# Substitutions in an antibody Fv directed at pyridoxamine 5'-phosphate oxidase

A tryptophan set in a loop is the most distinctive residue of this site on pyridoxamine 5'-phosphate oxidase from Nitrososphaerota. The rest of the site is drawn from strands, helices and other loops. All structures and outcomes here are computed predictions, with no laboratory measurement behind them.

Target sequence: MHKVRFLKKQKILHLATIDSKGMPHLVPVWYKYIGKKFYIGTNTKTSKAKNIAKNNKICFCVDAGVWSPIDGMMGTGRAKLIRDNYKVKKIAGQILLRYFKTLKGKSAKQLLDQTNCVIEITPLKVTSWHY

Starting antibody Fv: VH: EVQLVQSGAEVKKPGSSVKVSCKASGYTFRIFYISWVRQAPGQGLEWMGVISLIVDSTNYAQKFQGRVTITADESTSTAYMELSSLRSEDTAVYYCARKLWGFDFNQTYWGQGTLVTVSS VL: NFMLTQPHSVSESPGKTVTISCTRSSGSISIYYVQWYQQRPGSAPTTVIYENNKRASGVPDRFSGSIDSSSNSASLTISGLKTEDEADYYCQSTDGGVTGWVFGGGTKLTVL

A model of the two together, with the target as the first chain:
């Protein structure tokens, strides 16, 4: 399995973050894989963003489901929040274009408008599988 | 605004099948999960299953496994739920509901409901 | 597989505050989001709270949602009760992200 090709093909990343009480919070997210990092558009009011602001340790999993071929990747990493408005809108736009053909539609504009922060994940330990 | 418009009420005999449609408008159809939920008279909400076009998957509640089939047609932005081997306890209002997959601001939008009556 | 348990009914006077509980039988309430739906007689459900504590569009700020990990429960709180709040309320969560929905049994709110 070609790691980069797989990550650029898949659409959903499952992100685990750690809350202030040490409990996991797990959320499926849209992402883009660029330059060996994952980028996720979000909002500073979300649990994932608040958790990362206090604890930058994360886990992730990307998989292709339960039917053959059964492909996946998981790993640990460190997250960083990007909050510069210009960078956020630029990166969020690039992420959204994986899911929309254009950013000019109502749905894409609404999602972009509510995005005020980007999570940048640097992977550390990565495990993959292929059946 | 997102609108989910369902097909009209149906009266069915026991042992037959029903296929309810749910047409989505005002958004890009493929980015949502479409769930089907039913409600028998005087009863609560009961999840039946879901289809997602992004990950090309369906998932059914165990109670309905083998009797329910959920499909979608992206070209018409329409999801379908088919329930077979109908019995009187399948009399209910059937709802479609949608959520985004993988992004924030992910509230649920509901169709208007479709009454299915199963009687002799 | 898990259950969400709600009280069957609650009642309170106009202007008062009511809290509707939603207790998860297994797995942590904090891992997956909780939604709350309002259903008036003869109508489809509508979302009042999503992602634990966010109000849906058009929902008054007297509606709030919360999570309590210690009791493994979610709560819907409605302050300043109005007669128009009389409805059935359902909580909903999952054990697989946005798939595999489980509803609470529903709570009938009566405003006396």
């Amino acid at each position: 399995m070609h790691k980069v090709r797989f990550l650029k093909k898949q659409k959903i990343l499952h992100l685990a973050t750690i809350d202030s009480k040490g409990m996991p919070h797990l959320v499926p997210v849209w992402y883009k894989y660029i330059g060996k990092k994952f980028y996720i558009g979000t909002n500073t009011k979300t649990s994932k963003a608040k958790n990362i602001a206090k604890n930058n340790k994360i886990c992730f999993c990307v998989d292709a489901g339960v039917w053959s071929p059964i492909d996946g990747m998981m790993g640990t990493g460190r997250a960083k929040l990007i909050r510069d408005n210009y960078k956020v809108k630029k990166i969020a736009g690039q992420i959204l274009l994986r899911y929309f053909k254009t950013l000019k539609g109502k749905s894409a504009k609404q999602l972009l408008d509510q995005t005020n922060c980007v999570i940048e994940i640097t992977p550390l330990k990565v495990t993959s599988w292929h059946y | 605004e997102v609108q989910l418009v369902q097909s009209g009420a149906e009266v069915k005999k026991p042992g037959s099948s029903v296929k309810v449609s749910c047409k989505a408008s005002g958004y890009t159809f493929r980015i949502f999960y479409i769930s089907w939920v039913r409600q028998a008279p005087g009863q609560g909400l009961e999840w039946m299953g879901v289809i997602s076009l992004i990950v090309d998957s369906t998932n059914y509640a165990q109670k309905f496994q083998g009797r329910v089939t959920i499909t979608a047609d992206e070209s018409t932005s329409t999801a379908y739920m088919e329930l077979s081997s109908l019995r009187s306890e399948d009399t209910a209002v059937y709802y479609c509901a949608r959520k985004l997959w993988g992004f924030d601001f992910n509230q649920t939008y509901w169709g208007q409901g479709t009454l299915v009556t199963v009687s002799s | 597989n898990f259950m969400l348990t709600q009280p069957h009914s609650v009642s309170e006077s106009p202007g008062k505050t009511v809290t509707i509980s939603c207790t998860r039988s297994s797995g942590s309430i904090s891992i997956y989001y909780v939604q709350w739906y309002q259903q008036r007689p003869g109508s489809a459900p509508t979302t009042v709270i999503y992602e634990n504590n966010k109000r849906a569009s058009g929902v008054p700020d007297r509606f709030s949602g919360s999570i309590d990990s210690s009791s493994n429960s979610a709560s819907l709180t409605i302050s300043g009760l109005k007669t128009e709040d009389e409805a059935d309320y359902y909580c909903q969560s999952t054990d697989g992200g946005v798939t595999g929905w489980v509803f609470g049994g529903g709570t009938k709110l009566t405003v006396l």

Binder residues are marked HC (heavy chain) or LC (light chain), and unmarked residues belong to the target. Numbering is sequential along each chain. Each variant is built on and compared with the baseline, the best design so far.

## 1. HC W101I

The HC W101I variant is predicted to bind far better than the start and becomes the baseline. The starting design has no reliable pose, whereas HC Ile101, in CDR-H3, rests against Pro28 and hydrogen-bonds through its backbone to Trp30. The smaller side chain plausibly lets the loop approach closely enough to make that bond.

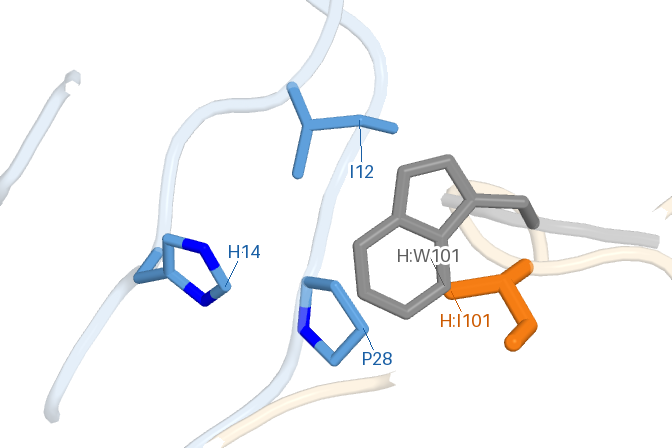
HC W101I near Ile12, His14 and Pro28, with the old side chain gray, the new one orange and target residues blue. In every panel, a dashed line is a polar contact in that particular model; the text follows the consensus of the predictions, so the two can differ.

## 2. HC Y27I

With HC Y27I in place, modelled binding is far worse, and the baseline stands. HC Tyr27, in CDR-H1, only grazes Ser107, yet the variant cannot be placed with confidence. So slight a contact does not explain the loss; the ring may instead support the loop's shape.

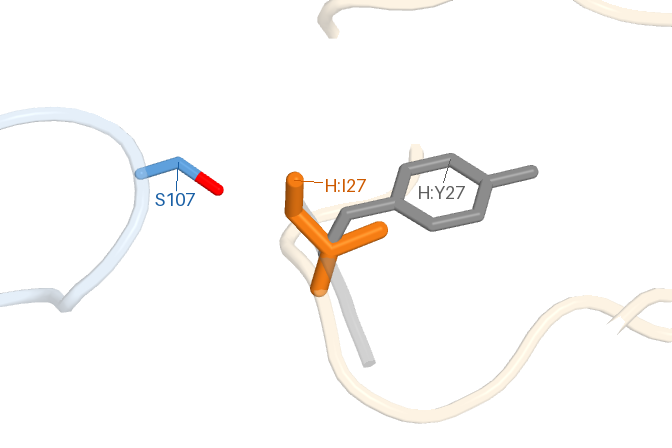
HC Y27I beside Ser107, with the variant laid onto the baseline pose.

## 3. HC F103W/F105L

Once HC F103W/F105L enters CDR-H3, predicted affinity is higher, and both substitutions are carried forward. HC Phe103 lay against Trp30, Gly41, Leu96, Leu111 and Gln114. The tryptophan gives up Gln114 but reaches Ala92, Ile95 and Thr115, hydrogen-bonding to Thr115 and the Leu111 backbone. HC Leu105 keeps Asn43 and exchanges Thr46 and Gln114 for Lys45. A larger ring with a hydrogen-bond donor seems suited to this mostly hydrophobic pocket, although neither substitution is tested alone.

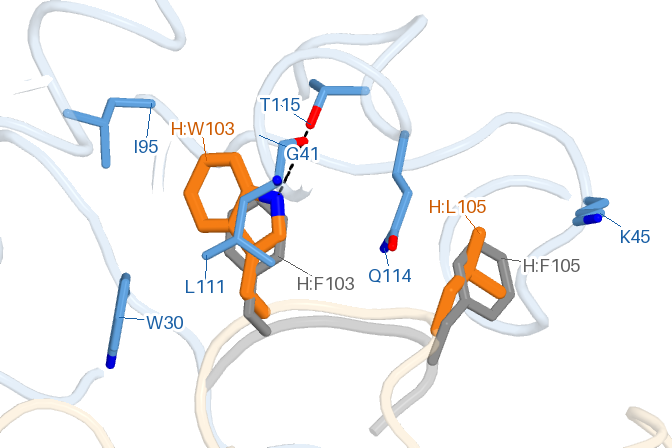
HC F103W/F105L among Trp30, Gly41, Lys45, Ile95, Leu111, Gln114 and Thr115.

## 4. HC I31L/N106L

HC I31L/N106L greatly hinders predicted binding and is set aside. In the baseline, HC Ile31 of CDR-H1 sits against Trp30 and Phe100, while HC Asn106 of CDR-H3 brushes Leu111 and Gln114. The variant has no dependable pose. Altered branching may fit the aromatic pair poorly, but either substitution could be responsible.

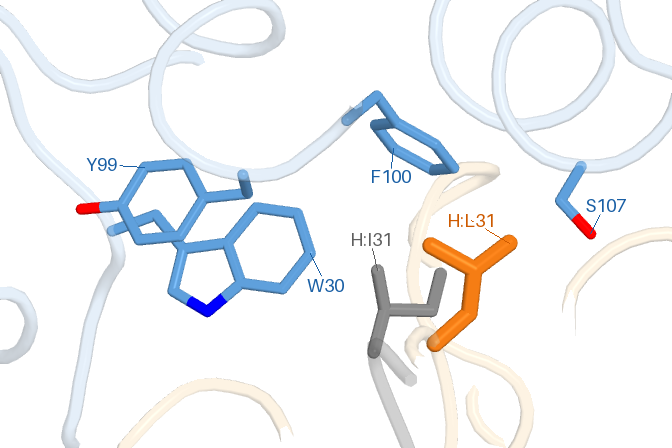
HC I31L laid onto the baseline pose near Trp30, Tyr99, Phe100 and Ser107.

## 5. HC I101N/LC S30D

The HC I101N/LC S30D variant is expected to associate far less readily than the baseline, which is retained. HC Ile101 covered Pro28, and the backbone of LC Ser30, in CDR-L1, bonded to His25; now no reliable complex emerges. A polar amide would be a poor partner for proline's nonpolar ring, though the added charge may also contribute.

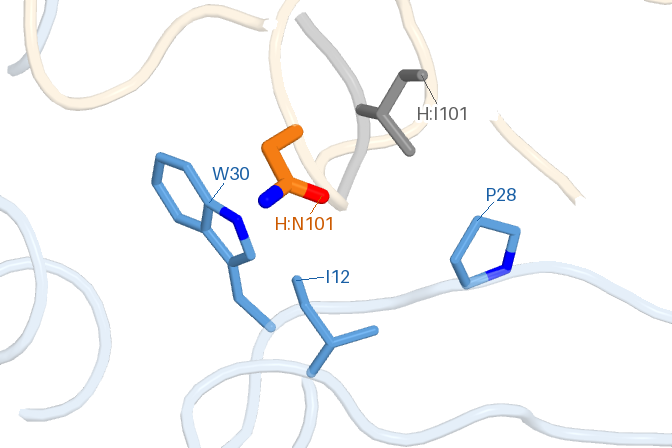
HC I101N with Ile12, Pro28 and Trp30.

## 6. HC I54M

The HC I54M variant is predicted to bind about equally well, so the baseline is kept. In CDR-H2, methionine preserves isoleucine's contacts with Lys11 and Tyr99 and extends to Ile12 and Trp30. Elsewhere, the backbone bond from HC Thr28 to Ser107 disappears, perhaps offsetting the added packing.

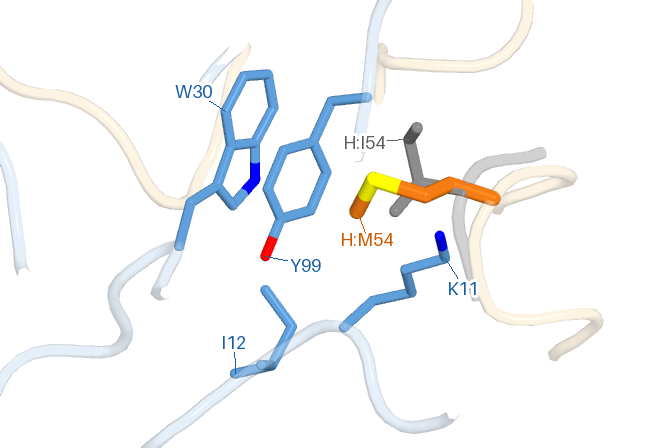
HC I54M with Lys11, Ile12, Trp30 and Tyr99.

## 7. HC I31F/W103F

With HC I31F/W103F in place, computed binding is far weaker, and the pair is dropped. No trustworthy pose remains. Phenylalanine cannot make the side-chain hydrogen bonds of HC Trp103, but it did occupy that pocket in an earlier baseline. Crowding of Trp30 and Phe100 by HC Phe31 is therefore a plausible contributor.

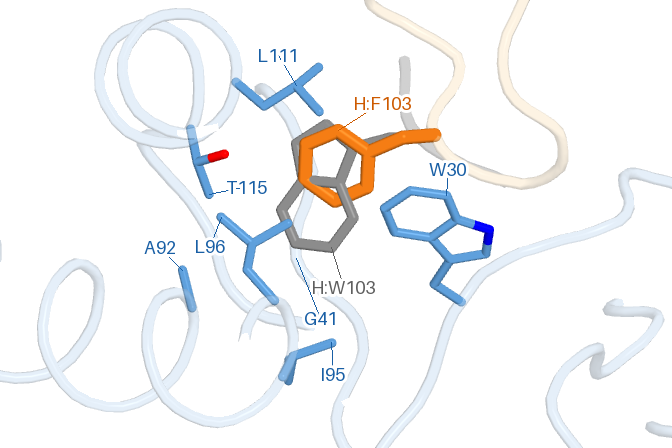
HC W103F among Trp30, Gly41, Ala92, Ile95, Leu96, Leu111 and Thr115.

## 8. HC R30F/LC Y33N

Once HC R30F/LC Y33N is introduced, predicted affinity falls sharply, leaving the baseline unchanged. HC Arg30 in CDR-H1 hydrogen-bonded to the Tyr99 backbone, and LC Tyr33 in CDR-L1 lay against His25 and Val27. The variant removes a donor from one loop and a ring from the other, and either loss could account for its uncertain placement.

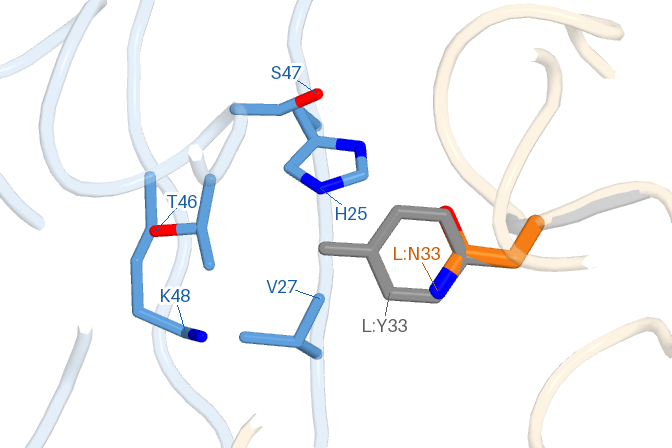
LC Y33N laid onto the baseline pose near His25, Val27, Thr46, Ser47 and Lys48.

## 9. HC I31M/W103Y

HC I31M/W103Y severely hinders modelled binding and is not kept. Its pose is unresolved. Tyrosine places its polar group differently from tryptophan and may miss the bonds to Leu111 and Thr115. Flexible methionine may also fit Trp30 and Phe100 less snugly than HC Ile31, and the two effects cannot be separated.

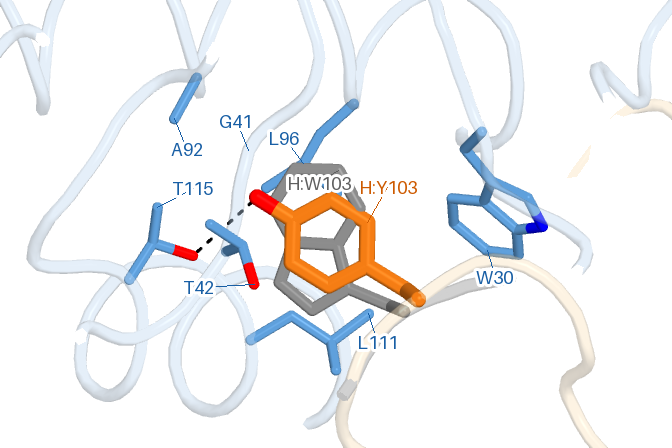
HC W103Y among Trp30, Gly41, Thr42, Ala92, Leu96, Leu111 and Thr115.

## 10. HC D104H/LC S30L

The HC D104H/LC S30L variant is expected to associate less readily, and the baseline holds. HC Asp104, in CDR-H3, hydrogen-bonded to Thr42 and formed a salt bridge with Lys48. Histidine loses both interactions, although it touches Thr42, Asn43, Thr46, Gln114 and Thr115 and bonds to the Gln114 backbone. LC Leu30 keeps the backbone bond to His25 and adds contact with Met23. Broader packing apparently fails to repay the lost charge pairing.

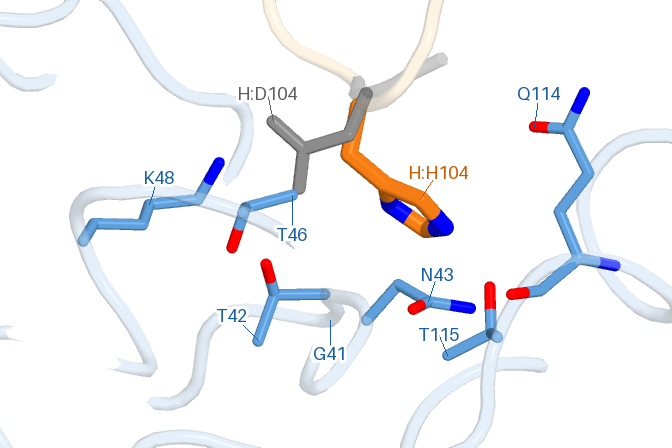
HC D104H with Thr42, Asn43, Thr46, Lys48, Gln114 and Thr115.

## 11. LC Y32H

The LC Y32H variant is predicted to bind far worse and is discarded. LC Tyr32, in CDR-L1, leaned on Leu26, whereas histidine finds no stable partner. The pose shifts: HC Ile31 gains Tyr99, but HC Thr28 loses Phe100 and Ser107, and HC Trp103 loses its bond to Leu111. The larger tyrosine ring thus seems to help orient the whole Fv.

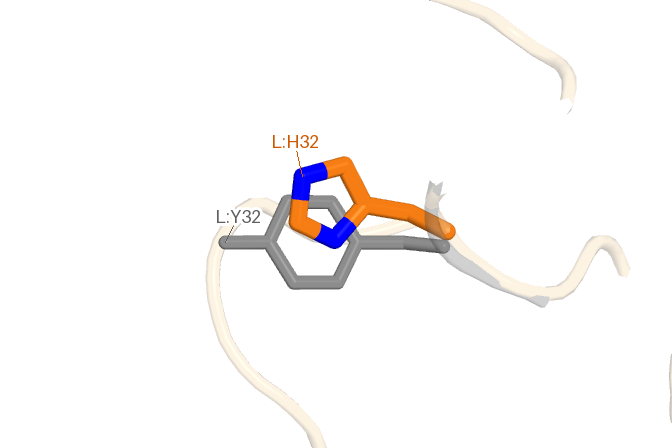
LC Y32H with the baseline binder laid onto the new pose and no target residue near enough to draw.

## 12. HC T28S/G102V

With HC T28S/G102V in place, modelled binding is far poorer, and the baseline remains. HC Thr28 in CDR-H1 touched Phe100 and bonded to Ser107, while HC Gly102 in CDR-H3 paired backbone to backbone with Trp30. The variant lacks a reliable pose. Valine may obstruct that close approach, although the loss of threonine's methyl group could also matter.

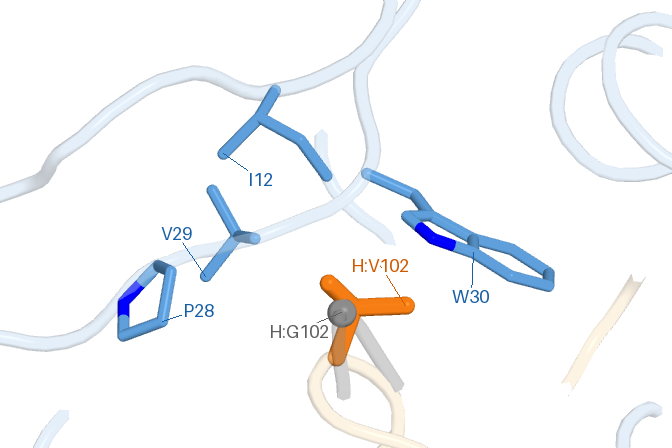
HC G102V with Ile12, Pro28, Val29 and Trp30.

## 13. HC I54L/N106T

Once HC I54L/N106T is in the sequence, predicted affinity is essentially unchanged, and neither substitution is adopted. HC Leu54 meets Lys11 and Tyr99 as isoleucine did, and HC Thr106 skims Leu111 but no longer Gln114. The HC Thr28 bond to Ser107 is again lost. Both positions appear to tolerate conservative replacement.

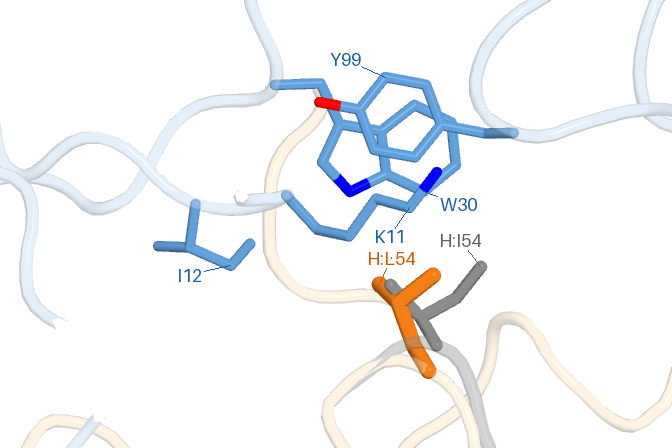
HC I54L with Lys11, Ile12, Trp30 and Tyr99.

## 14. HC L100M/LC I31D

HC L100M/LC I31D strongly hinders computed binding, so the baseline stays. HC Leu100 in CDR-H3 contacted Trp30 and Leu111; LC Ile31 in CDR-L1 covered Pro24 and Leu26 and paired with the Leu26 backbone. The variant cannot be positioned reliably. Burying a carboxylate on that nonpolar patch is a likely cost, though the methionine may share the blame.

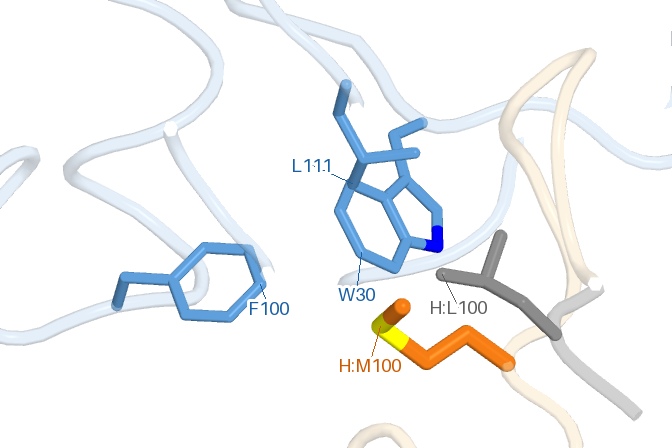
HC L100M with Trp30, Phe100 and Leu111.

## 15. HC L105F/LC I31M

The HC L105F/LC I31M variant is expected to associate more readily and becomes the baseline. Restored HC Phe105 keeps Asn43 and trades Lys45 for Thr46 and Gln114. LC Met31 releases Pro24 but retains both packing and backbone pairing with Leu26. Meanwhile, HC Asp104 gains a bond to the Asn43 backbone and loses its bond to Gln114. The aromatic ring may seat CDR-H3 better, but the gain belongs to the pair.

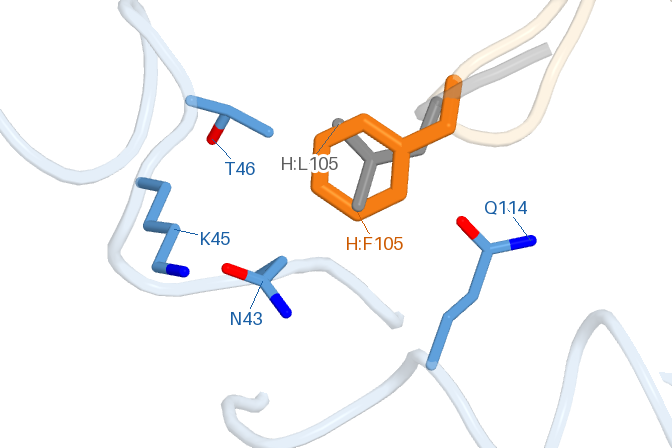
HC L105F with Asn43, Lys45, Thr46 and Gln114.

## 16. HC I54D/LC K54E

The HC I54D/LC K54E variant is predicted to bind far worse and is not retained. HC Ile54 lay against Lys11 and Tyr99, while LC Lys54, in CDR-L2, scarcely reached Lys45. Although both acids are introduced near target lysines, no convincing pose results. Since methionine and leucine are tolerated at HC 54, that position probably depends on nonpolar packing; the LC contribution is unknown.

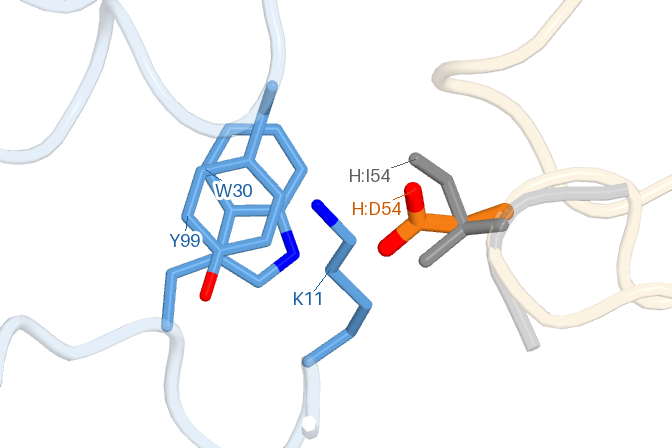
HC I54D laid onto the baseline pose near Lys11, Trp30 and Tyr99.

## 17. HC I31L/G102E

With HC I31L/G102E in place, modelled binding is far weaker, and the baseline stands. Both original residues engaged Trp30, HC Ile31 through its side chain and HC Gly102 through its backbone, and the variant has no settled pose. Glutamate may find no room at the glycine position, but neither position is ever varied alone.

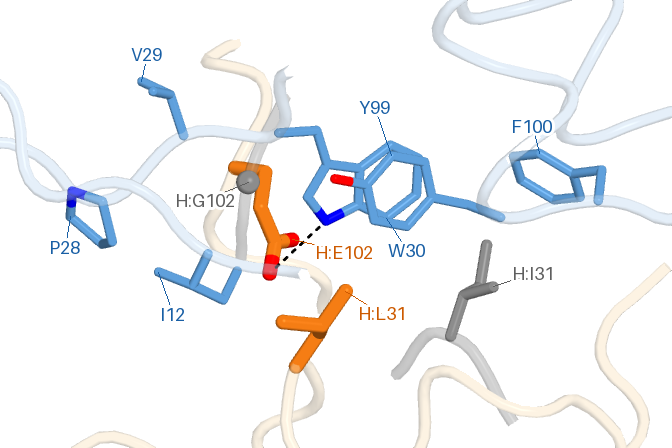
HC I31L/G102E with Ile12, Pro28, Val29, Trp30, Tyr99 and Phe100.

## The resulting interface

Variant 15 is the best overall, with a confidently modelled interface and far better predicted binding than the start. Its net substitutions are HC W101I/F103W and LC I31M.

Final sequence: VH: EVQLVQSGAEVKKPGSSVKVSCKASGYTFRIFYISWVRQAPGQGLEWMGVISLIVDSTNYAQKFQGRVTITADESTSTAYMELSSLRSEDTAVYYCARKLIGWDFNQTYWGQGTLVTVSS VL: NFMLTQPHSVSESPGKTVTISCTRSSGSISMYYVQWYQQRPGSAPTTVIYENNKRASGVPDRFSGSIDSSSNSASLTISGLKTEDEADYYCQSTDGGVTGWVFGGGTKLTVL

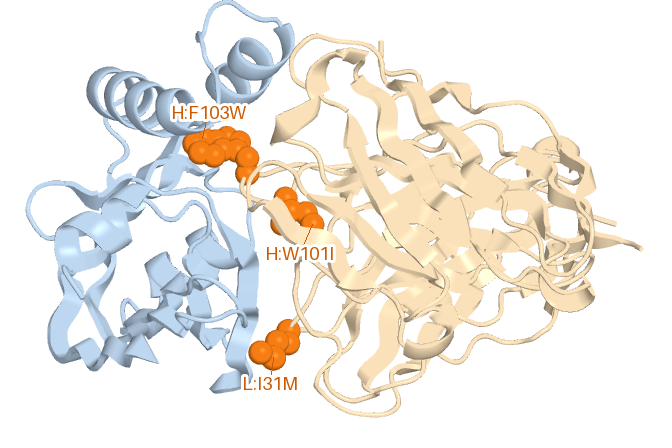
The final complex, with the target pale blue, the binder pale orange and side chains that differ from the start as orange spheres.

The predictions favor a binder whose CDR-H3 lies close against Trp30. This calls for aliphatic side chains at HC 100 and 101, glycine at HC 102 for backbone pairing, and tryptophan at HC 103 to fill the pocket and bond to Leu111 and Thr115. Aspartate at HC 104 pairs with Lys48, and phenylalanine at HC 105 covers Asn43, Thr46 and Gln114.

Around this core, the favored designs keep HC Thr28 and HC Ile31 against Phe100, tyrosine at HC 27, and a medium-sized nonpolar residue at HC 54. CDR-L1 holds His25 and Leu26 through backbone bonds, a hydrophobic residue at LC 31 and tyrosines at LC 32 and 33, while LC Val98 meets Pro28.

Single substitutions argue most directly against tryptophan at HC 101, isoleucine at HC 27 and histidine at LC 32. Less certainly, because the evidence comes from pairs, the predictions disfavor replacing HC Ile31, adding a side chain at HC 102, removing the charge at HC 104, or placing polar or acidic groups at the nonpolar contacts of HC 54, HC 101 and LC 31.